The target is a retroviral-type aspartyl protease from a Nitrospirota bacterium, and the sequence used may be a single domain of the protein. Its binding site combines an exposed loop near the N-terminus, a face of β-strands and a short helix. The binder is a helical miniprotein of 81 residues.

Target sequence: MSTFTTRIRVSYPARPSASREIELVVDTGATLTKLPSELLADLGITPTSKKQMVLADSSIITREAGHAWIAIDGTADLVPVSFGARGEPPLLGATALEILGFVVDPIDQKLVPRPLRDK

Starting binder: SLLATMRRLLAQIRGLRPDEPANRERIRLLVREVLKNAPAAAEGGNLDEVKRLIREFIRENPQHPRVRQRLSDFLKAVDPQ

In silico complex, binder last:
């Protein structure tokens, strides 16, 4: 169970210079990064799909989803996100880490670049 | 230019066989570089041309379904219905 947070920059994909910084928990057990709906709306990011998600108790919910431009350190990419309801903590999920090319260092509790393969 | 860089990177992706395991990481990195250039080019006043280049690649390269999906997601994100 990881309890560390990190900072990311979030922006509308056609306006990467107009970003907002947010601190959120890194949760490799979450498939999709969850960002506050109000933050996404302020950035002009609108939902483009709905996703069914299975909760830990096996119940199913439907959540709005879209894409945001996300930057961590010097790396940025288009990342799928879910629209979090008011009061839900934001989470940095597994697909964001894979797309941006990061892995968790569990000893130092930080994100580090994924090693490139030389073969 | 950013547009010229995007065009060059898209051409490199077109030339790689997606079913080769050695190409999978190379294609992922090339797509990241395309998408690195696309937002800045769009913000700099070239959004229509960025969209045109992406649509053209999607139309012409059915052999790259994962790349097409990534690029389609970008189009949807900047051109909602």
């Amino acid at each position: 169970m990881s309890t560390f947070t990190t900072r990311i920059r979030v922006s509308y994909p056609a306006r990467p210079s107009a970003s907002r910084e947010i601190e959120l928990v890194v949760d490799t057990g979450a498939t999709l990064t969850k960002l506050p709906s109000e933050l996404l709306a302020d950035l002009g990011i609108t939902p483009t799909s709905k996703k069914q998600m299975v909760l830990a108790d096996s119940s199913i919910i439907t959540r709005e989803a879209g894409h945001a431009w996300i930057a961590i350190d010097g790396t940025a990419d288009l990342v799928p996100v879910s629209f979090g309801a008011r009061g839900e903590p934001p989470l940095l999920g597994a697909t964001a880490l894979e797309i941006l090319g990061f892995v968790v260092d569990p000893i130092d509790q930080k994100l580090v670049p994924r090693p490139l393969r030389d073969k | 230019s950013l547009l010229a860089t995007m065009r060059r990177l898209l051409a490199q992706i077109r030339g790689l066989r997606p079913d080769e395991p050695a190409n999978r990481e190379r294609i992922r990195l090339l797509v990241r570089e395309v998408l690195k250039n696309a937002p800045a080019a769009a913000e700099g006043g070239n959004l229509d041309e960025v969209k045109r280049l992406i649509r053209e690649f999607i139309r012409e390269n059915p052999q790259h379904p994962r790349v097409r999906q990534r690029l389609s997601d970008f189009l949807k994100a900047v051109d909602p219905q």

On the target, the loop spans Tyr12 to Ala18, the strands present His67, Trp69, Asp77 and Leu78, and the helix carries Ile99 and Leu100, with Arg114 nearby. The binder meets this surface with helices 2 and 4. All structures and binding effects here are computed, and none has been checked by experiment. Each mutant carries replacements in the parent, the best binder up to that point.

A77L scores far below the parent. Ala77, on binder helix 4, only grazes the target's Tyr12, Pro13, His67 and Leu78, and with leucine there the complex cannot be modeled reliably. A larger side chain may crowd this close approach.

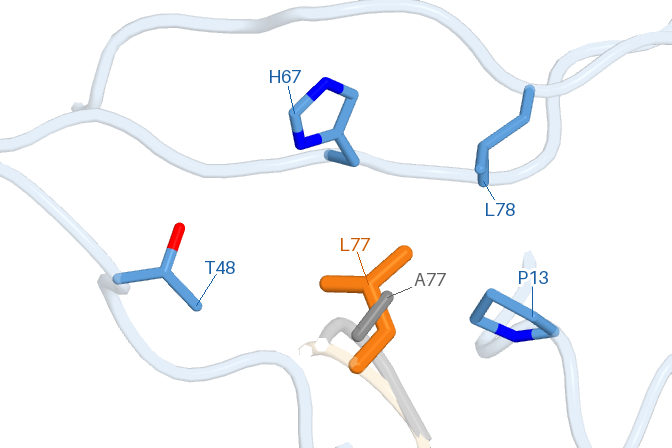
A77L beside target Pro13, Thr48, His67 and Leu78, with the old side chain in gray, the new one in orange and target residues in blue. In every panel, a dashed line is a polar contact in that particular model; the text follows the consensus of the predictions, so the two can differ.

R28K+L35F+A77L also ranks much lower. Here the binder's Leu77 packs against target Tyr12 and Pro13, Phe35 reaches target Leu78 as well as Trp69, and Lys28 keeps a positive charge near target Arg114. Meanwhile, binder positions 42 and 43 lose packing on target Ala14 and Pro16. Leucine can evidently fit at 77, but perhaps only by shifting the binder.

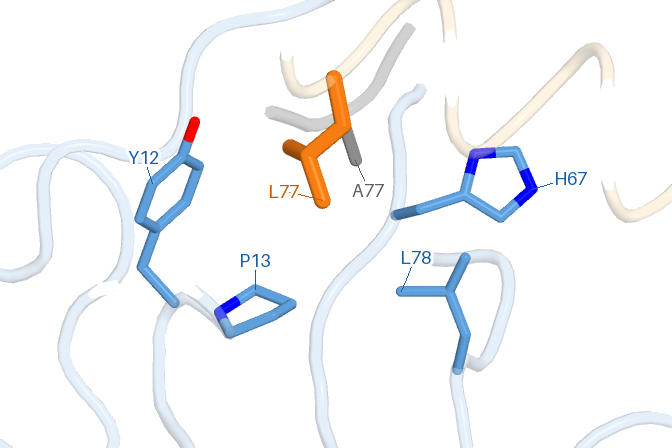
A77L with target Tyr12, Pro13, His67 and Leu78.

N46R is predicted to be neutral. Neither asparagine nor arginine at this helix 3 position makes a lasting contact with the target, so the added charge has no partner. The parent is kept.

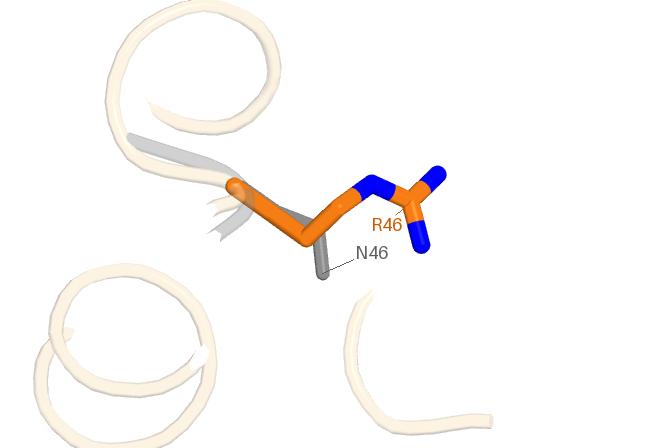
N46R, with no target residue close enough to be drawn.

K76R scores about level with the parent and is not retained. Lysine at this helix 4 position brushes target Thr48, and arginine rests against it more fully. The charge is unchanged, and the extra contact seems to count for little.

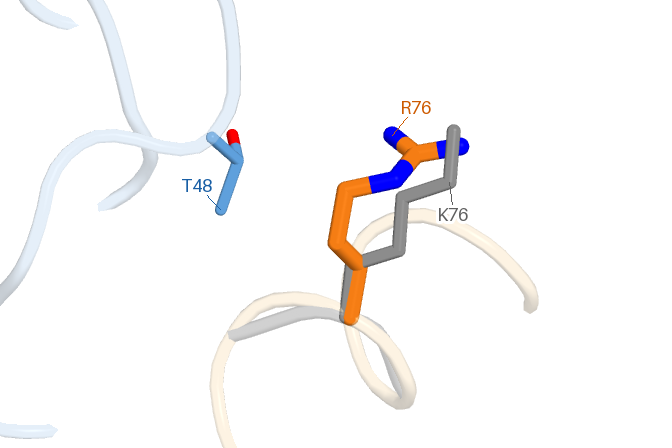
K76R next to target Thr48.

R17P+E43K+L53I is predicted to bind better and becomes the parent. Binder positions 17, in a loop, and 53, in helix 3, stay clear of the target. Glu43 had packed along target Arg15, Pro16 and Ser17 and hydrogen-bonded to Ser17, and Lys43 gives all of this up. Elsewhere, the binder's Leu35 gains target Leu78 and Lys36 gains target Trp69, while other packing is lost. The contacts do not explain the improvement, and no single replacement can be credited.

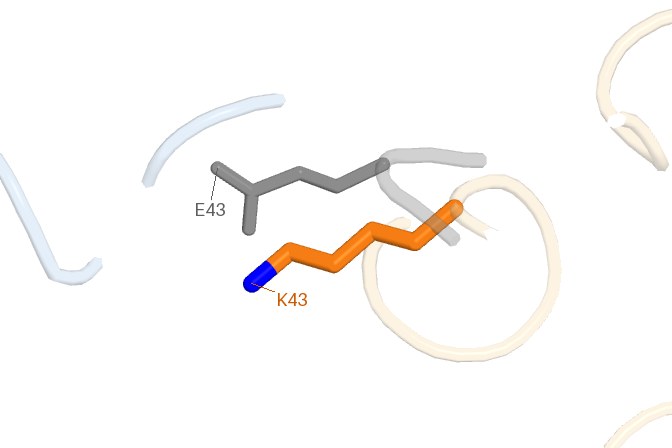
E43K, with the old binder laid onto the new pose and no target residue near enough to be drawn.

E25Q+P80K ranks far lower. The binder's Glu25 and Pro80 only skim target Leu116 and Thr46, respectively, yet the mutant has no dependable docked structure. Such light contacts do not account for the drop, though both replacements add net positive charge and one removes a backbone constraint.

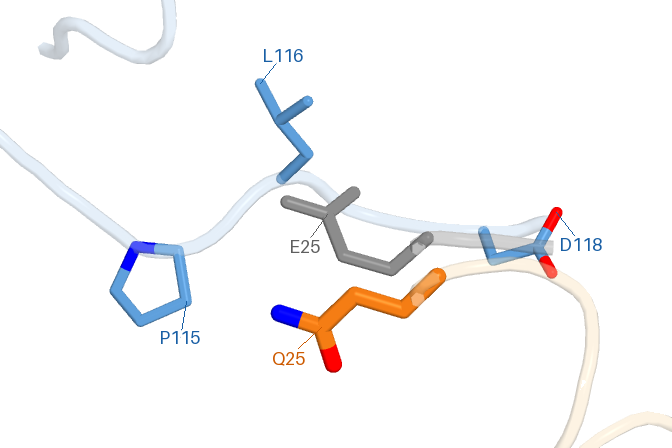
E25Q near target Pro115, Leu116 and Asp118.

P39A is computed to be unfavorable. Pro39, on binder helix 2, lies against Ala14 and Pro16 of the target loop, whereas alanine only just reaches Pro13 and Ala14. A methyl group probably covers too little of the loop and offers no polar interaction in exchange.

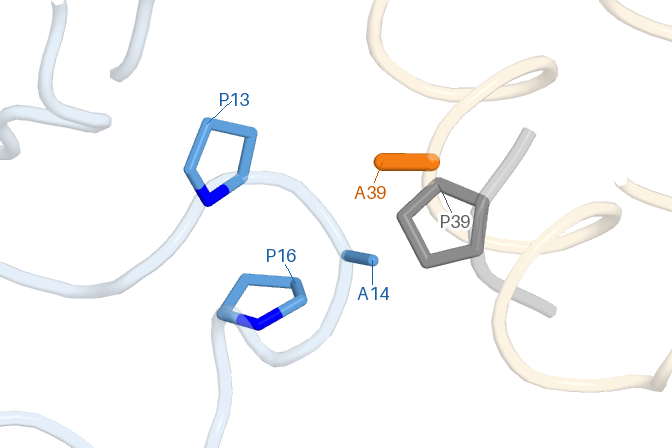
P39A with target Pro13, Ala14 and Pro16.

P39M+R70K+D73P scores below the parent. The binder's Met39 spreads across target Pro13, Pro16 and Trp69. Lys70 preserves the salt bridge to target Asp77 and adds a hydrogen bond to the backbone of target Leu78. Pro73 still touches target His67 but loses the hydrogen bond that aspartate made. That loss, or the strain of a proline within helix 4, may outweigh the added contacts, although the three effects cannot be separated.

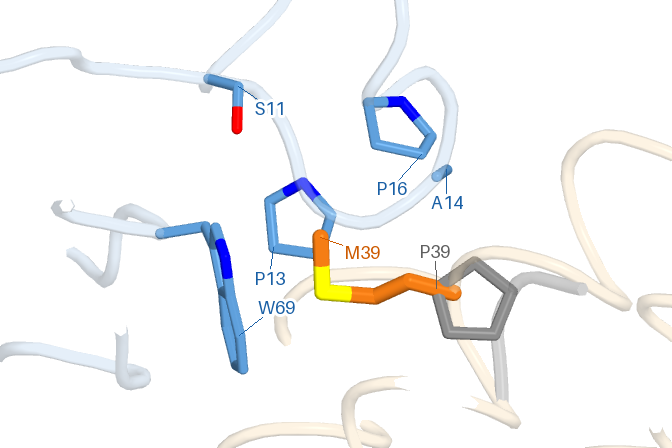
P39M among target Ser11, Pro13, Ala14, Pro16 and Trp69.

R70K+V78A is predicted to be strongly deleterious. In the parent, Arg70 pairs with target Asp77, while Val78 packs against target Tyr12, Pro13 and Ala14 and makes a backbone hydrogen bond to Tyr12. The mutant's placement is uncertain. Since lysine kept the salt bridge in the previous mutant, the likelier cause is the loss of valine's branched, nonpolar surface.

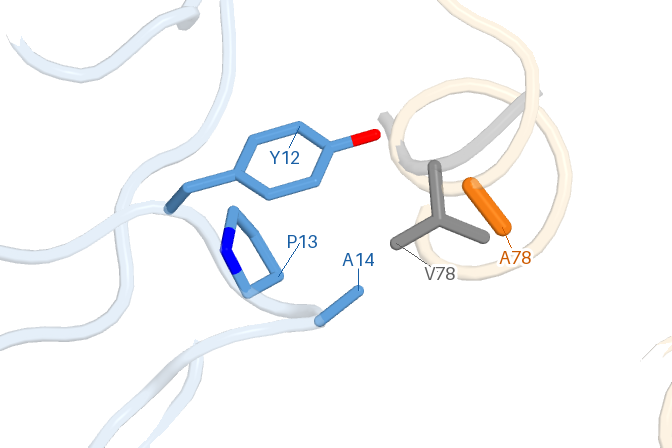
V78A laid onto the earlier design's pose, with target Tyr12, Pro13 and Ala14.

R28K+R70H ranks well below the parent, by a large margin. The binder's Arg28 donates a hydrogen bond to the backbone of target Ile99, and Arg70 supplies the bridge to target Asp77. With both replaced, no trustworthy complex emerges. Histidine is short and mostly uncharged at neutral pH, making it a poor partner for the aspartate, and lysine may not reproduce the bond made by Arg28.

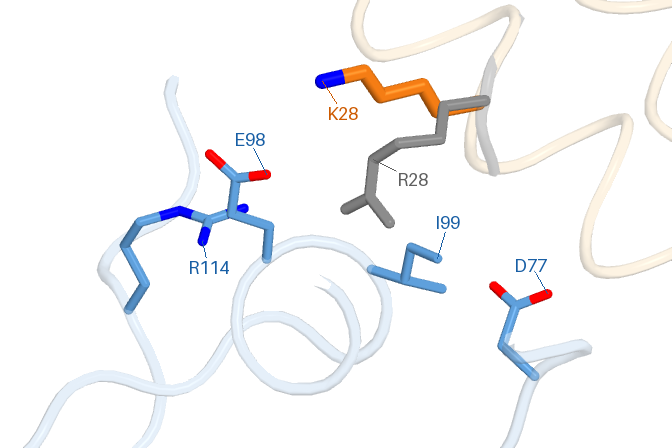
R28K laid onto the earlier design's pose, with target Asp77, Glu98, Ile99 and Arg114.

V78F is predicted to bind worse. The binder's Phe78 retains only target Ala14, losing valine's packing on Tyr12 and Pro13 and the backbone hydrogen bond. Binder Phe74 also leaves target Pro13. The ring seems too bulky to let helix 4 sit close to the loop, and a new salt bridge from binder Glu25 to target Arg114 does not compensate.

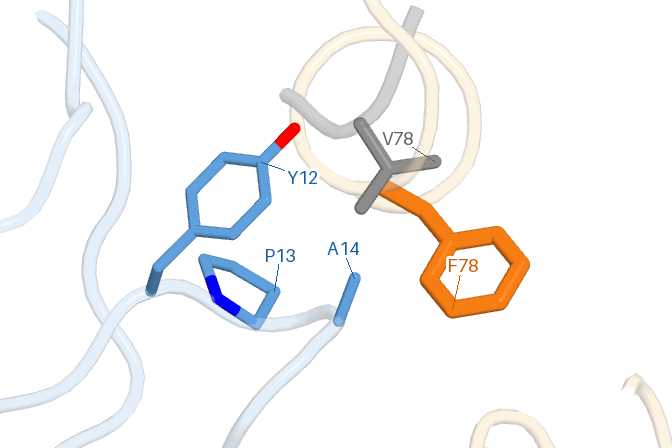
V78F against target Tyr12, Pro13 and Ala14.

R32H+D73S+A77Y scores far lower. The parent's Arg32 both pairs with target Asp77 and hydrogen-bonds to the backbone of target Ile99, and its Asp73 bonds to target His67. The mutant shortens both side chains and puts a large ring in place of the small Ala77. It yields no credible binding arrangement, and any of the three could be responsible.

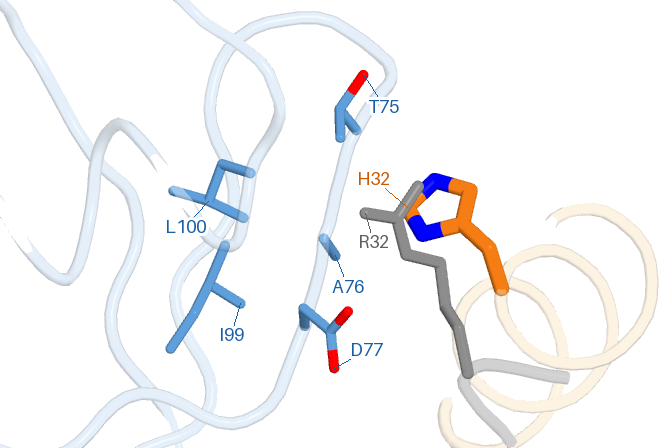
R32H with target Thr75, Ala76, Asp77, Ile99 and Leu100.

D79I is computed to be highly unfavorable. Neither residue at this position in the binder's tail stays in contact with the target, but binder Pro39 loses target Pro16 and Phe74 loses target Pro13. The effect appears indirect, perhaps through the end of helix 4, and its size is not well explained by the contacts.

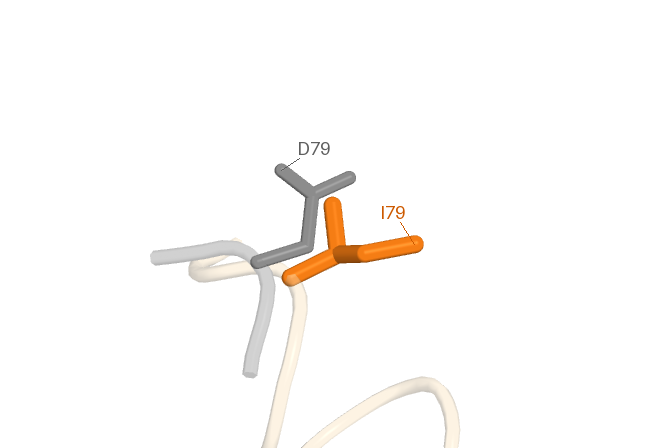
D79I, with no target residue within drawing range.

P39S+R70K ranks higher and is carried forward as the parent. The binder's Ser39 trades proline's packing on target Ala14 and Pro16 for a hydrogen bond to the Pro13 backbone and contact with Trp69. Lys70 keeps the bridge to target Asp77, and also packs against target Leu78 and bonds to its backbone. Binder Arg32 gains a bond to the backbone of target Leu100, and Ala42 and Lys43 settle against the target loop. Both new side chains satisfy backbone groups, a plausible source of the gain, but neither is tested alone.

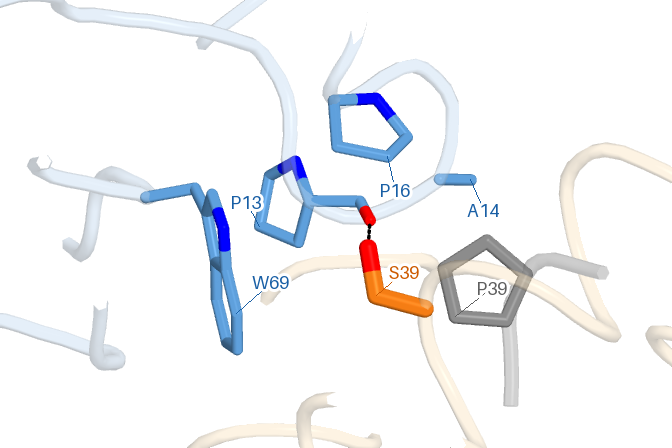
P39S with target Pro13, Ala14, Pro16 and Trp69.

S39W is predicted to bind much worse. The binder loses the hydroxyl that bonds to target Pro13, and its position on the target becomes ill-defined. An indole is probably too large for the space between the target's loop and Trp69.

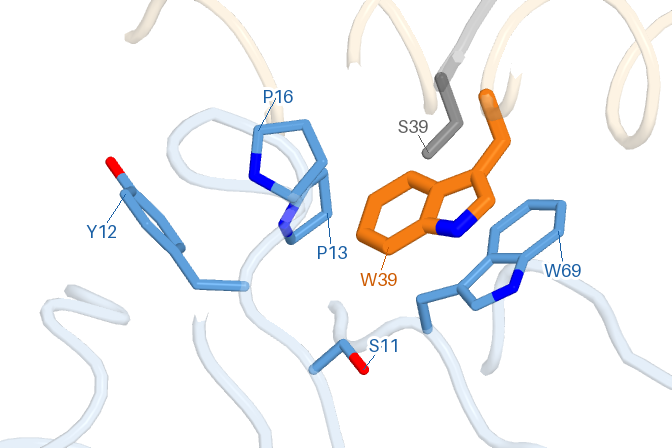
S39W beside target Ser11, Tyr12, Pro13, Pro16 and Trp69.

R28M+L35H falls far below the parent in score. Methionine removes the like-charge pairing of binder Arg28 with target Arg114, but cannot donate its hydrogen bond to target Ile99. Histidine puts a polar ring where binder Leu35 lay against target Trp69. No reliable complex forms in the model, so any relief of repulsion is apparently outweighed.

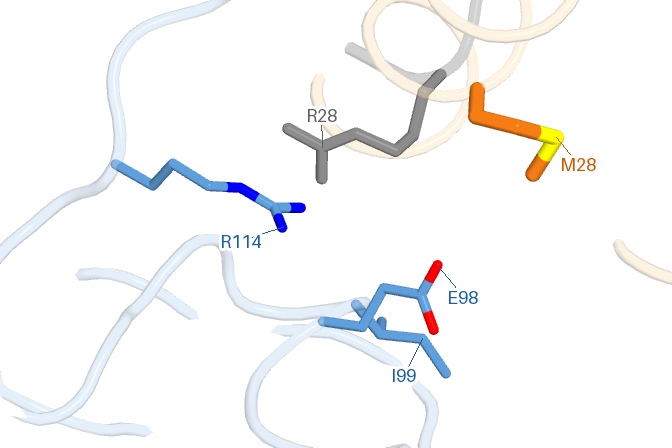
R28M near target Glu98, Ile99 and Arg114.

K70Y is predicted to be severely deleterious. The binder's Lys70 engages target Asp77 through its charge and target Leu78 through packing and a backbone bond. Tyrosine is neutral and rigid, and the mutant finds no well-defined pose. This single replacement supports the inference that position 70 needs a flexible, positively charged side chain.

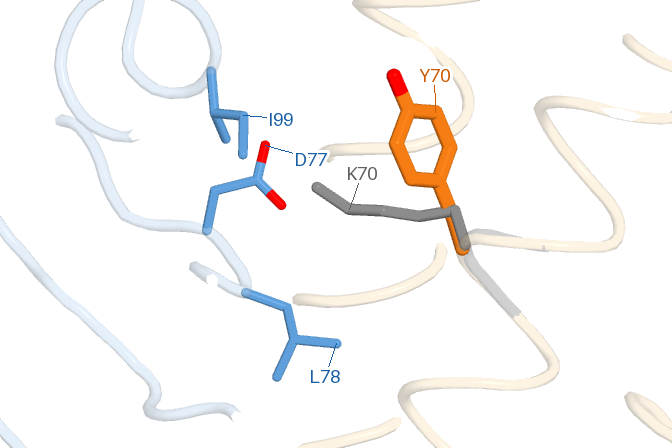
K70Y laid onto the earlier design's pose, with target Asp77, Leu78 and Ile99.

K43E scores far above the parent and is kept. In the current parent, Lys43 touches target Pro16 and hydrogen-bonds to Ser17. Glutamate lies along target Arg15, Pro16 and Ser17, bonds to both the side chain and backbone of Ser17, and allows a backbone-to-backbone bond with target Ala14. A carboxylate can accept bonds from the loop's amide and hydroxyl groups, which lysine cannot, and may also suit the nearby arginine. Because this restores the starting residue, it suggests that the earlier triple mutant improved despite E43K.

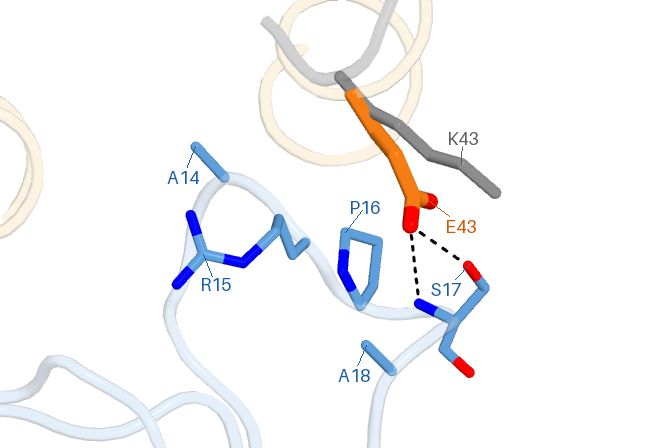
K43E along target Ala14, Arg15, Pro16, Ser17 and Ala18.

This last mutant is the best overall. It differs from the start by R17P+P39S+L53I+R70K, is predicted to bind far better, and has a confidently modeled interface.

Final binder: SLLATMRRLLAQIRGLPPDEPANRERIRLLVREVLKNASAAAEGGNLDEVKRIIREFIRENPQHPRVRQKLSDFLKAVDPQ

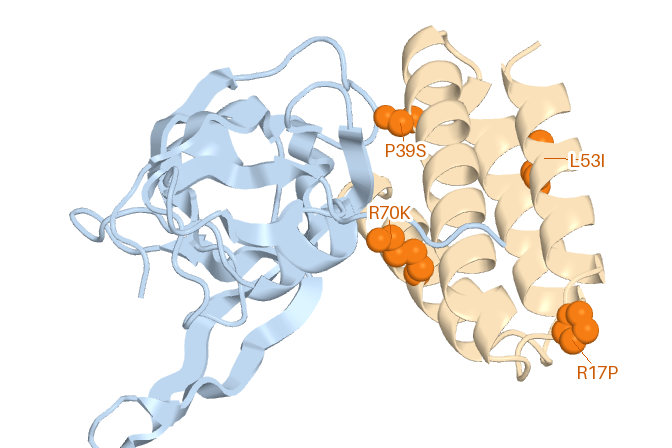
The final complex, with the target in pale blue, the binder in pale orange and the side chains that differ from the start as orange spheres.

The predictions favor a binder that grips the target's Tyr12–Ser17 loop from two helices. On helix 2, the clearest preference is for glutamate at 43, accepting hydrogen bonds from target Ser17, supported by a small hydrogen-bonding residue, serine, at 39 and alanine at 42. On helix 4, a medium-sized branched valine at 78 and phenylalanine at 74 cover target Pro13.

Across the strands and short helix, the favored designs place long cationic side chains, Arg32 and Lys70, around target Asp77, and use Arg28 and Arg32 to bond to the backbone at target Ile99 and Leu100. Binder Leu35 and Lys36 cover target Trp69, Asp73 lies against target His67, and Glu25 pairs with target Arg114. Several of these were changed only in combination, and some never, so their individual importance is less certain.

The models disfavor bulky side chains at binder positions 39, 77 and 78, trimming 39 to alanine, and replacing the positive charge at 70 with an aromatic ring. They also favor leaving Asp79 in place, although it makes no steady contact with the target. Extra contact alone is a poor guide, since several mutants add packing and are predicted to bind no better, or worse.